# A minibinder against an AraC effector-binding domain

Our starting design is a 68-residue minibinder that lays its third helix across an AraC effector-binding domain-containing protein from Ignavibacteria. Every structure and binding effect we discuss is inferred by computation, not observed.

Target sequence: MSFKYEIKEQRIQPTASIRTRTSLSQLPDTIRKSYQDISAHLEKTGVICSGAPFAIYYNMDINDIDVELGFPVGKDIREKNEIKNSIIPAGKVLQFTHIGPYSELEKTYGDAMKWVKENNISTTGTICEFYLNDPATTPPSDLETEIRFYIK

Starting binder: MFEEEVEKFKEAMEDEDPDPDELVSDLQKVAEMARDEEDYFEVFMLALIFLARFIEQDDLQHGRFFRR

The predicted pose of the binder on its target:
Amino acid sequence: MSFKYEIKEQRIQPTASIRTRTSLSQLPDTIRKSYQDISAHLEKTGVICSGAPFAIYYNMDINDIDVELGFPVGKDIREKNEIKNSIIPAGKVLQFTHIGPYSELEKTYGDAMKWVKENNISTTGTICEFYLNDPATTPPSDLETEIRFYIK
Amino acid sequence: MFEEEVEKFKEAMEDEDPDPDELVSDLQKVAEMARDEEDYFEVFMLALIFLARFIEQDDLQHGRFFRR
Repeated sequence: MSFKYEIKEQRIQPTASIRTRTSLSQLPDTIRKSYQDISAHLEKTGVICSGAPFAIYYNMDINDIDVELGFPVGKDIREKNEIKNSIIPAGKVLQFTHIGPYSELEKTYGDAMKWVKENNISTTGTICEFYLNDPATTPPSDLETEIRFYIK
Repeated sequence: MFEEEVEKFKEAMEDEDPDPDELVSDLQKVAEMARDEEDYFEVFMLALIFLARFIEQDDLQHGRFFRR
């Protein structure tokens, strides 16, 4: 059994990604379209994902969200439209995992923020979420979301 | 004030059939009351929780969220 909160070094991870600016109200549609487009492109070009799909949120402005959506890959892709060769940035991270429905994420994030505060950790405001299993084929109680707060 | 608006937003998120446009508007009001980086971070966490709610709902209504 691993610790609930782990401080570790994130290494640069090559990705096939779309990075865009959007509003909170448009974010669900933006996410859905982006993953559909990337997934279709990787399948068409024969690129195998090297890990779980992810979302990186680079800022905390809900009116102008800077988000990167993608899949880790083992080799460079042929870029198409908004789909680019990119990276998950290197840096110090606090990692924790949520097991359960997405509707229960509030408690997980709240507990993480409390822990961060109690341990005098400063976050950079960049957050990465990894979606370890597919909600379409996984019961909500079994969903696993791995979360990384970038920290100073 | 800020804390009270956060709690009101959380309660609205628990509604059986929430209107996403109203929730976004509510969260924007919470964001206007934020005083420091800690408050802004909490607002952003609430935004991610909002997103999680509507991604899950969309999977049930409009098909899969991911393609792998």

Residues belong to the binder unless assigned to the target. On helix 3, F41, F44, M45 and L48 cover a hydrophobic surface that includes target Y57, M60, Y109 and I127. Helix 2 meets target L24, S25, I62 and N63, while F65 and F66 reach out from the tail. K10 and E38 form salt bridges with target E106 and K117.

Each design is built on and compared with the best so far, the incumbent, initially this one.

## Helix 3 and the loop beyond it

We begin with E38D+F44W, and predicted affinity stays about level. The shorter D38 keeps the salt bridge to target K117. W44 still rests on target Y57 and M60, trading target N59 and I127 for target I65. The pair seems tolerated, but the starting design remains the incumbent.

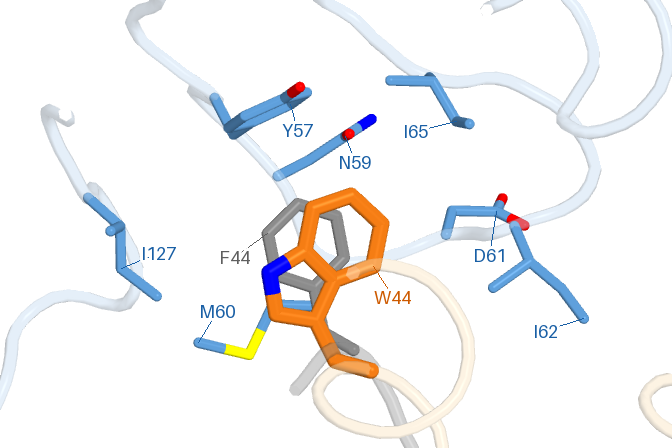
F44W near target Y57, M60 and I65, with the old side chain gray, the new one orange and target residues blue. These views use one predicted model apiece and draw its polar contacts as dashes; some don't hold up in repeat predictions, and the text doesn't count them.

With M45W+D58W, predicted affinity falls sharply, and the model cannot place the binder reliably. M45 had nestled against target Y109, M113, I127 and F149, where a rigid indole may not fit. D58 had no stable partner, but we cannot clear its edit of blame.

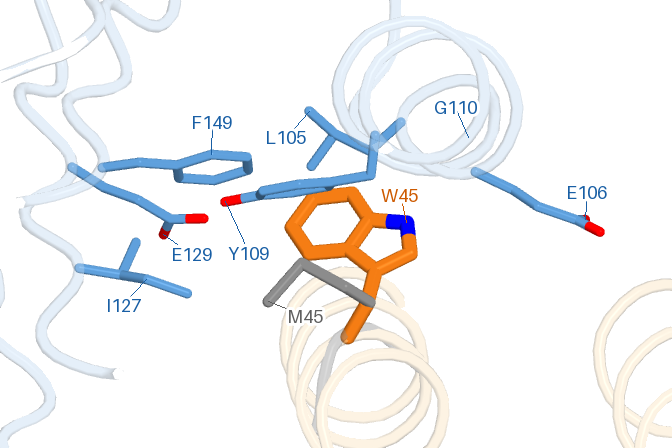
M45W laid onto the earlier pose, near target Y109, I127 and F149.

Next, E56R+D59G weakens the modelled interaction. R56 leans on target Y102, which the glutamate only grazed, and position 59 stays unengaged. The binder shifts, and L51 adds target L24 and Y57. These gains do not explain the decline, though glycine may loosen the loop.

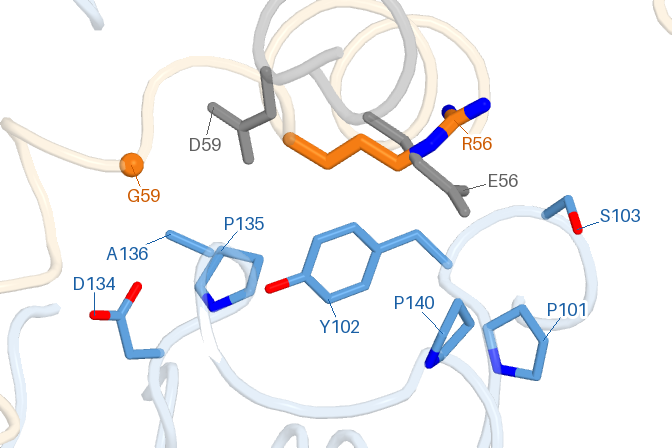
E56R+D59G, with target residues including Y102, S103 and D134.

E38G+I49V+D58E brings a steep fall in predicted affinity and leaves the pose uncertain. Glycine cannot make the salt bridge to target K117 and tends to destabilize helices, while valine shortens a side chain that touched target E106. Either could matter, as could editing the unengaged D58.

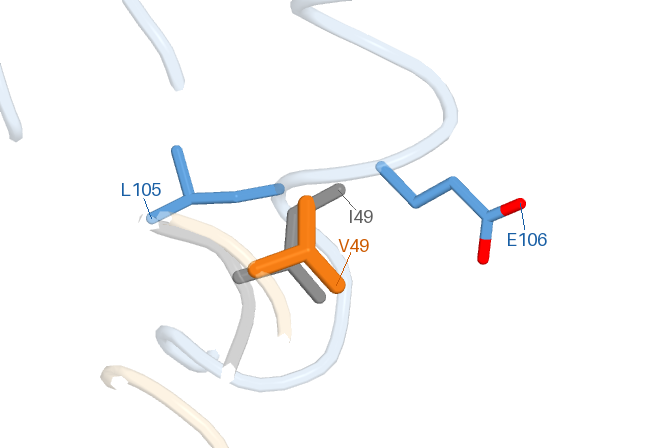
I49V beside target L105 and E106.

## Helix 2, helix 3 and the tail

With A31F+L60I, the modelled interaction gets stronger. Where alanine only brushed target I62, F31 covers target D61 and I62. Position 60, previously free, now settles against target P28, I31 and R32. The binder repositions, bringing R64 to target Y35 and giving G63 a backbone hydrogen bond to target S39. Added nonpolar burial at either site plausibly helps. Both edits enter the incumbent.

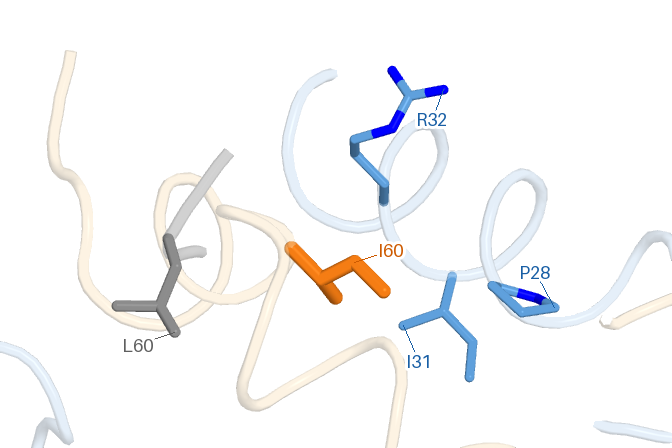
L60I near target P28, I31 and R32, with the old binder laid onto the new pose.

Predicted affinity falls for A52R+E56P. R52 keeps target Y102 and adds target L105. But E56 had been hydrogen bonding to the backbone of target Y102 and S103, and proline makes no lasting contact. The pose moves and L48 leaves target Y109, so the losses may outweigh the arginine's reach.

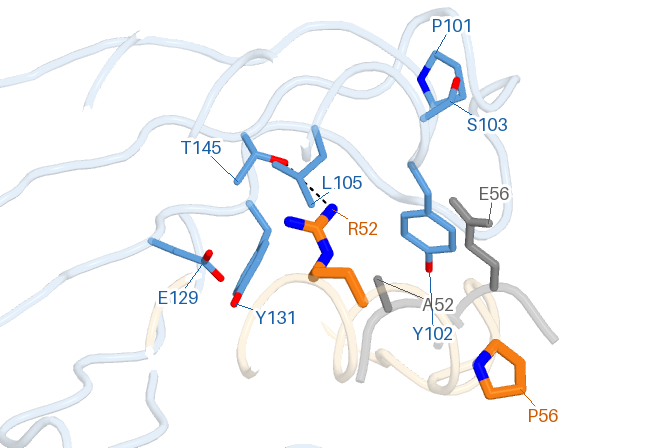
A52R+E56P near target Y102, S103 and L105.

A47V+F54Y+G63W also lowers predicted affinity. V47 and Y54 keep their predecessors' partners, target L24 and P28. W63 loses the backbone hydrogen bond to target S39 and only skims target P53. As the binder shifts, E56 releases target Y102. Perhaps the tail needs glycine's flexibility, but the edits are not separated.

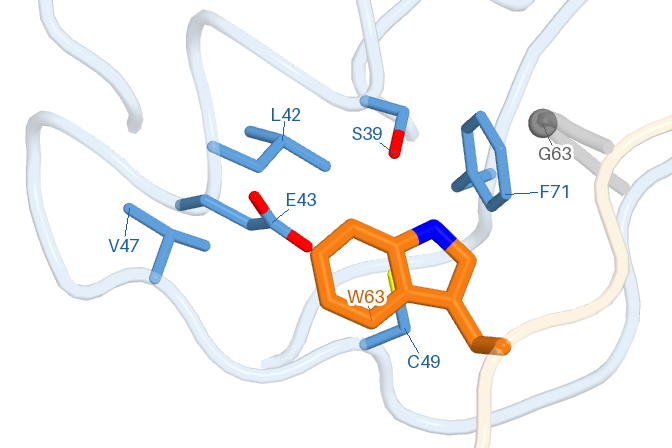
G63W with target S39, L42 and E43, the old binder laid onto the new pose.

## Around target Y109

For F44W+M45R, the modelled interaction gets weaker. W44 adds target Y109 to its partners. R45 leaves that ring for a salt bridge and a hydrogen bond to target E106, the latter with its backbone. Meanwhile the pose changes, K10 loses its own bridge to target E106, and F41 leaves target I127. Tryptophan was tolerated earlier, so the cost may lie in the combination or the arginine.

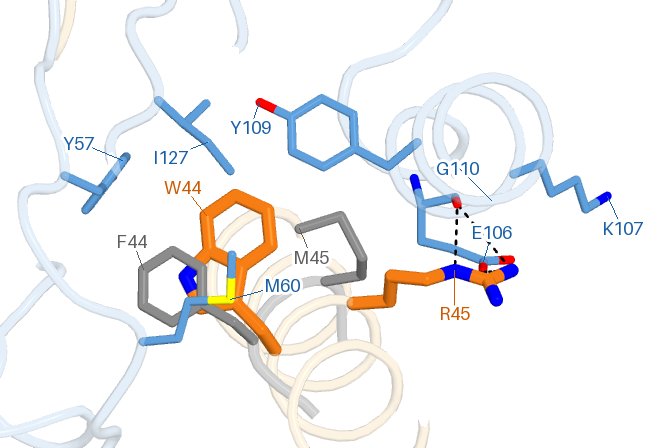
F44W+M45R among target Y57, M60, E106 and Y109.

Take F41Y+R64G, and predicted affinity drops. Y41 retains the phenylalanine's partners, though it brings a hydroxyl into nonpolar surroundings. G64 gives up the arginine's packing on target Y35, P53 and Y131, along with its hydrogen bond to the last. The binder shifts, and either edit could be responsible.

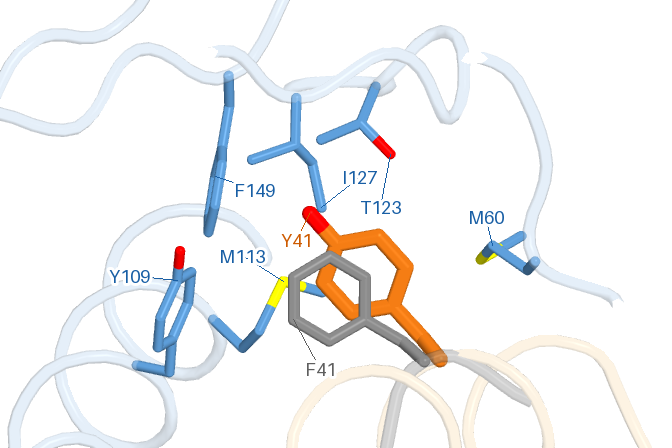
F41Y among target M60, M113, I127 and F149.

With M45R+I49L, predicted affinity rises. R45 again forms its salt bridge and hydrogen bond with target E106, but now also keeps the methionine's contact with target Y109. L49 touches target E106 as isoleucine did, and F44 gains target Y109. Arginine can offer a nonpolar stem to the ring and a charged tip to the acid. Given its earlier result, its value seems to depend on its neighbours. This pair joins the incumbent.

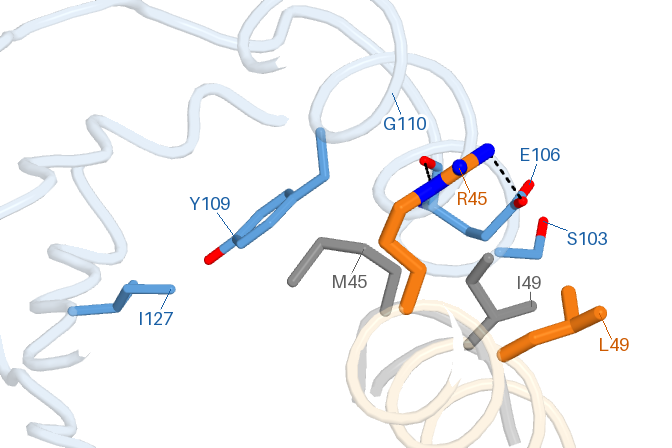
M45R+I49L beside target E106, Y109 and G110.

A47V+L51P makes the modelled interaction much weaker. V47 moves from target L24 to target Y57 and I62, and P51 abandons target L27 and P28 for a site near target Y131. Helix 2 loses contacts with target D61, I62 and N63. Proline lacks the amide hydrogen a helix needs, making it a likely culprit, although A47V has now accompanied two declines.

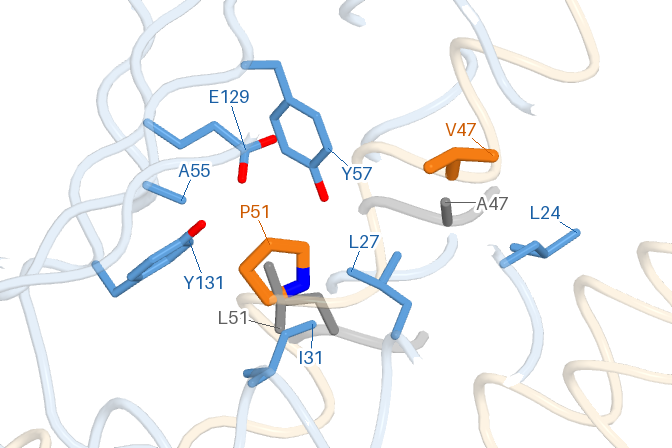
L51P+A47V with target L24, L27, I31 and Y57, the old binder laid onto the new pose.

Predicted affinity falls a long way with F41Y+Q57R. Y41 hydrogen bonds to target T123 and gains target I127 but leaves target Y109, while R57 loses the glutamine's contact with target P135. These changes hardly explain so large a drop. Both designs with Y41 decline, suggesting that this site prefers phenylalanine, though neither isolates it.

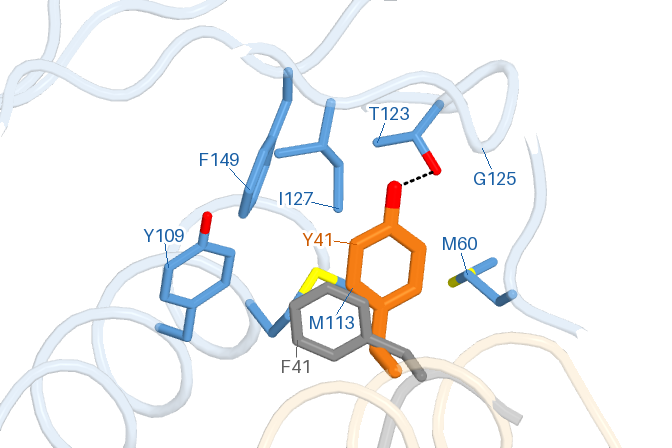
F41Y near target M113, T123, I127 and F149.

## The tail and the flanking contacts

Q61F+H62P+R67P strengthens the modelled interaction. Q61 had touched target Q36; F61 instead sits among target Y35, P53, Y131 and P135, largely where H62 lay. P62 surrenders the histidine's hydrogen bonds and moves to target S39, and the previously idle position 67 meets target G51. R64 gains a salt bridge to target E43. A phenyl ring suits this tyrosine- and proline-lined patch, and the new prolines may steady the tail. All three edits go into the incumbent, sharing the credit.

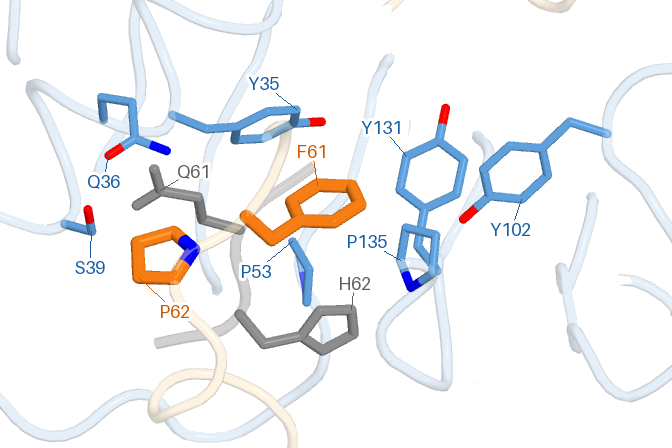
Q61F+H62P near target Y35, S39, P53, Y131 and P135.

Back on helix 2, V24L+Q28N sends predicted affinity steeply down. L24 still touches target L24 and S25, and N28 still hydrogen bonds to target N63. E42 does come close to the like-charged target E106, but the contacts offer little explanation for a loss this large.

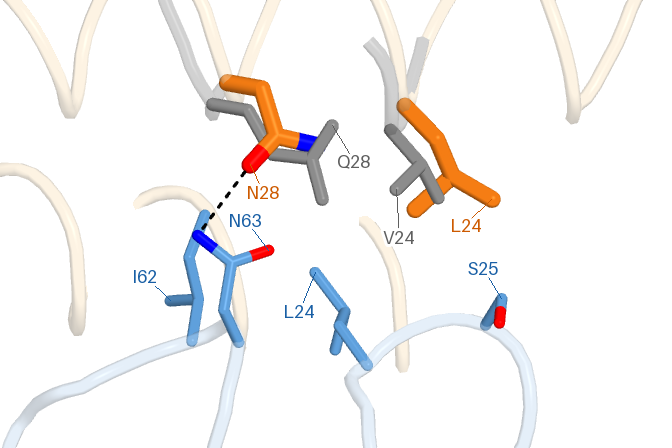
V24L+Q28N beside target L24, S25, I62 and N63.

The modelled interaction weakens with L48F+F66Q. F48 extends from target Y109 to target Y57 and E129, while F44 loses target Y109. Q66 lets go of the patch that phenylalanine covered, target P53 and Y131 through D134, and the bridge from R64 to target E43 disappears. Losing that aromatic anchor may cost more than the larger F48 recovers.

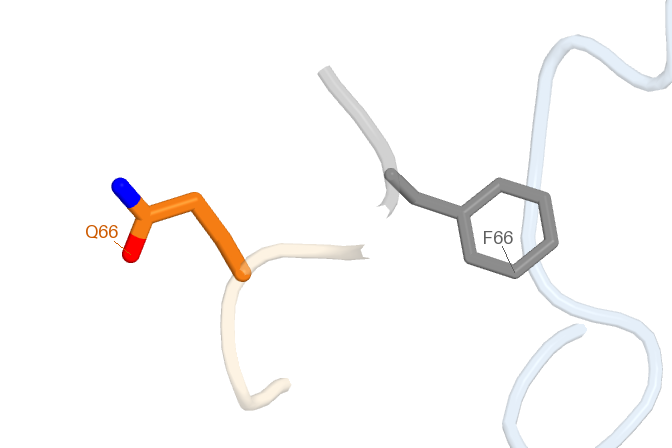
F66Q, with the old binder laid onto the new pose and no target residue close enough to draw.

With V24L+F65E, predicted affinity drops heavily. L24 now only grazes target L24 and S25. F65 had tucked against target S39, L42, C49 and F71, whereas glutamate merely brushes target Q36 and S39. A charge is a poor match for that mostly nonpolar site, but V24L appears in both of these steep declines and may contribute.

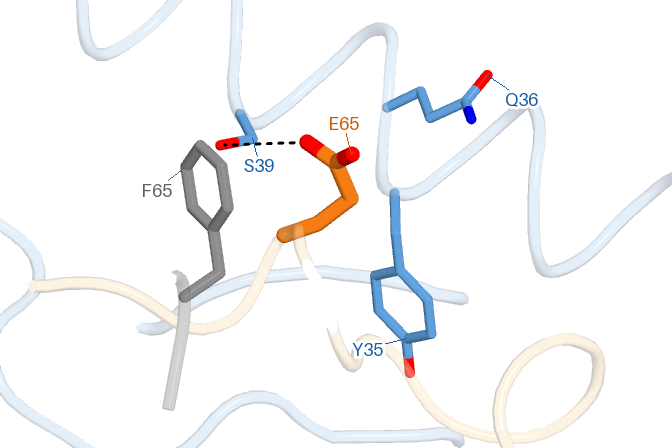
F65E near target Y35, Q36 and S39, with the old binder laid onto the new pose.

## What the target asks of a binder

The best design carries A31F+L60I, M45R+I49L and Q61F+H62P+R67P. Its modelled interaction is much stronger than the starting design's, and its interface is confidently predicted.

Final binder: MFEEEVEKFKEAMEDEDPDPDELVSDLQKVFEMARDEEDYFEVFRLALLFLARFIEQDDIFPGRFFPR

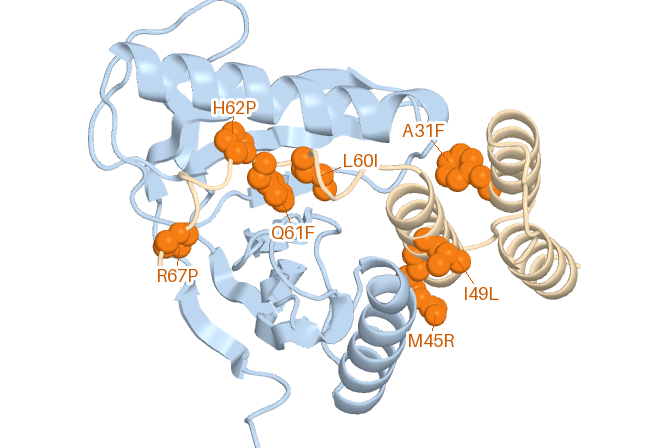
The final complex, target pale blue and binder pale orange, with side chains that differ from the start as orange spheres.

The predictions favor a hydrophobic face on helix 3, with F41, F44 and L48 around target Y109 and L51 against target L27, P28 and I31. Charges suit the edges: an acid at 38 for target K117 and, alongside F44 and L49, arginine at 45 for target E106. On helix 2 they favor valine at 24 and phenylalanine at 31, the latter over target I62.

In the tail, they favor I60 beside target Y35, phenylalanines at 61 and 66 around target P53 and Y131, and another at 65 against target L42 and F71. Prolines at 62 and 67 fit this arrangement, with R64 reaching target E43.

They argue against proline or glycine within helix 3, tryptophan at 45 or 63, tyrosine at 41, leucine at 24, valine at 47, and polar replacements for F65 or F66. Since edits always come in groups, these preferences for individual positions remain inferences.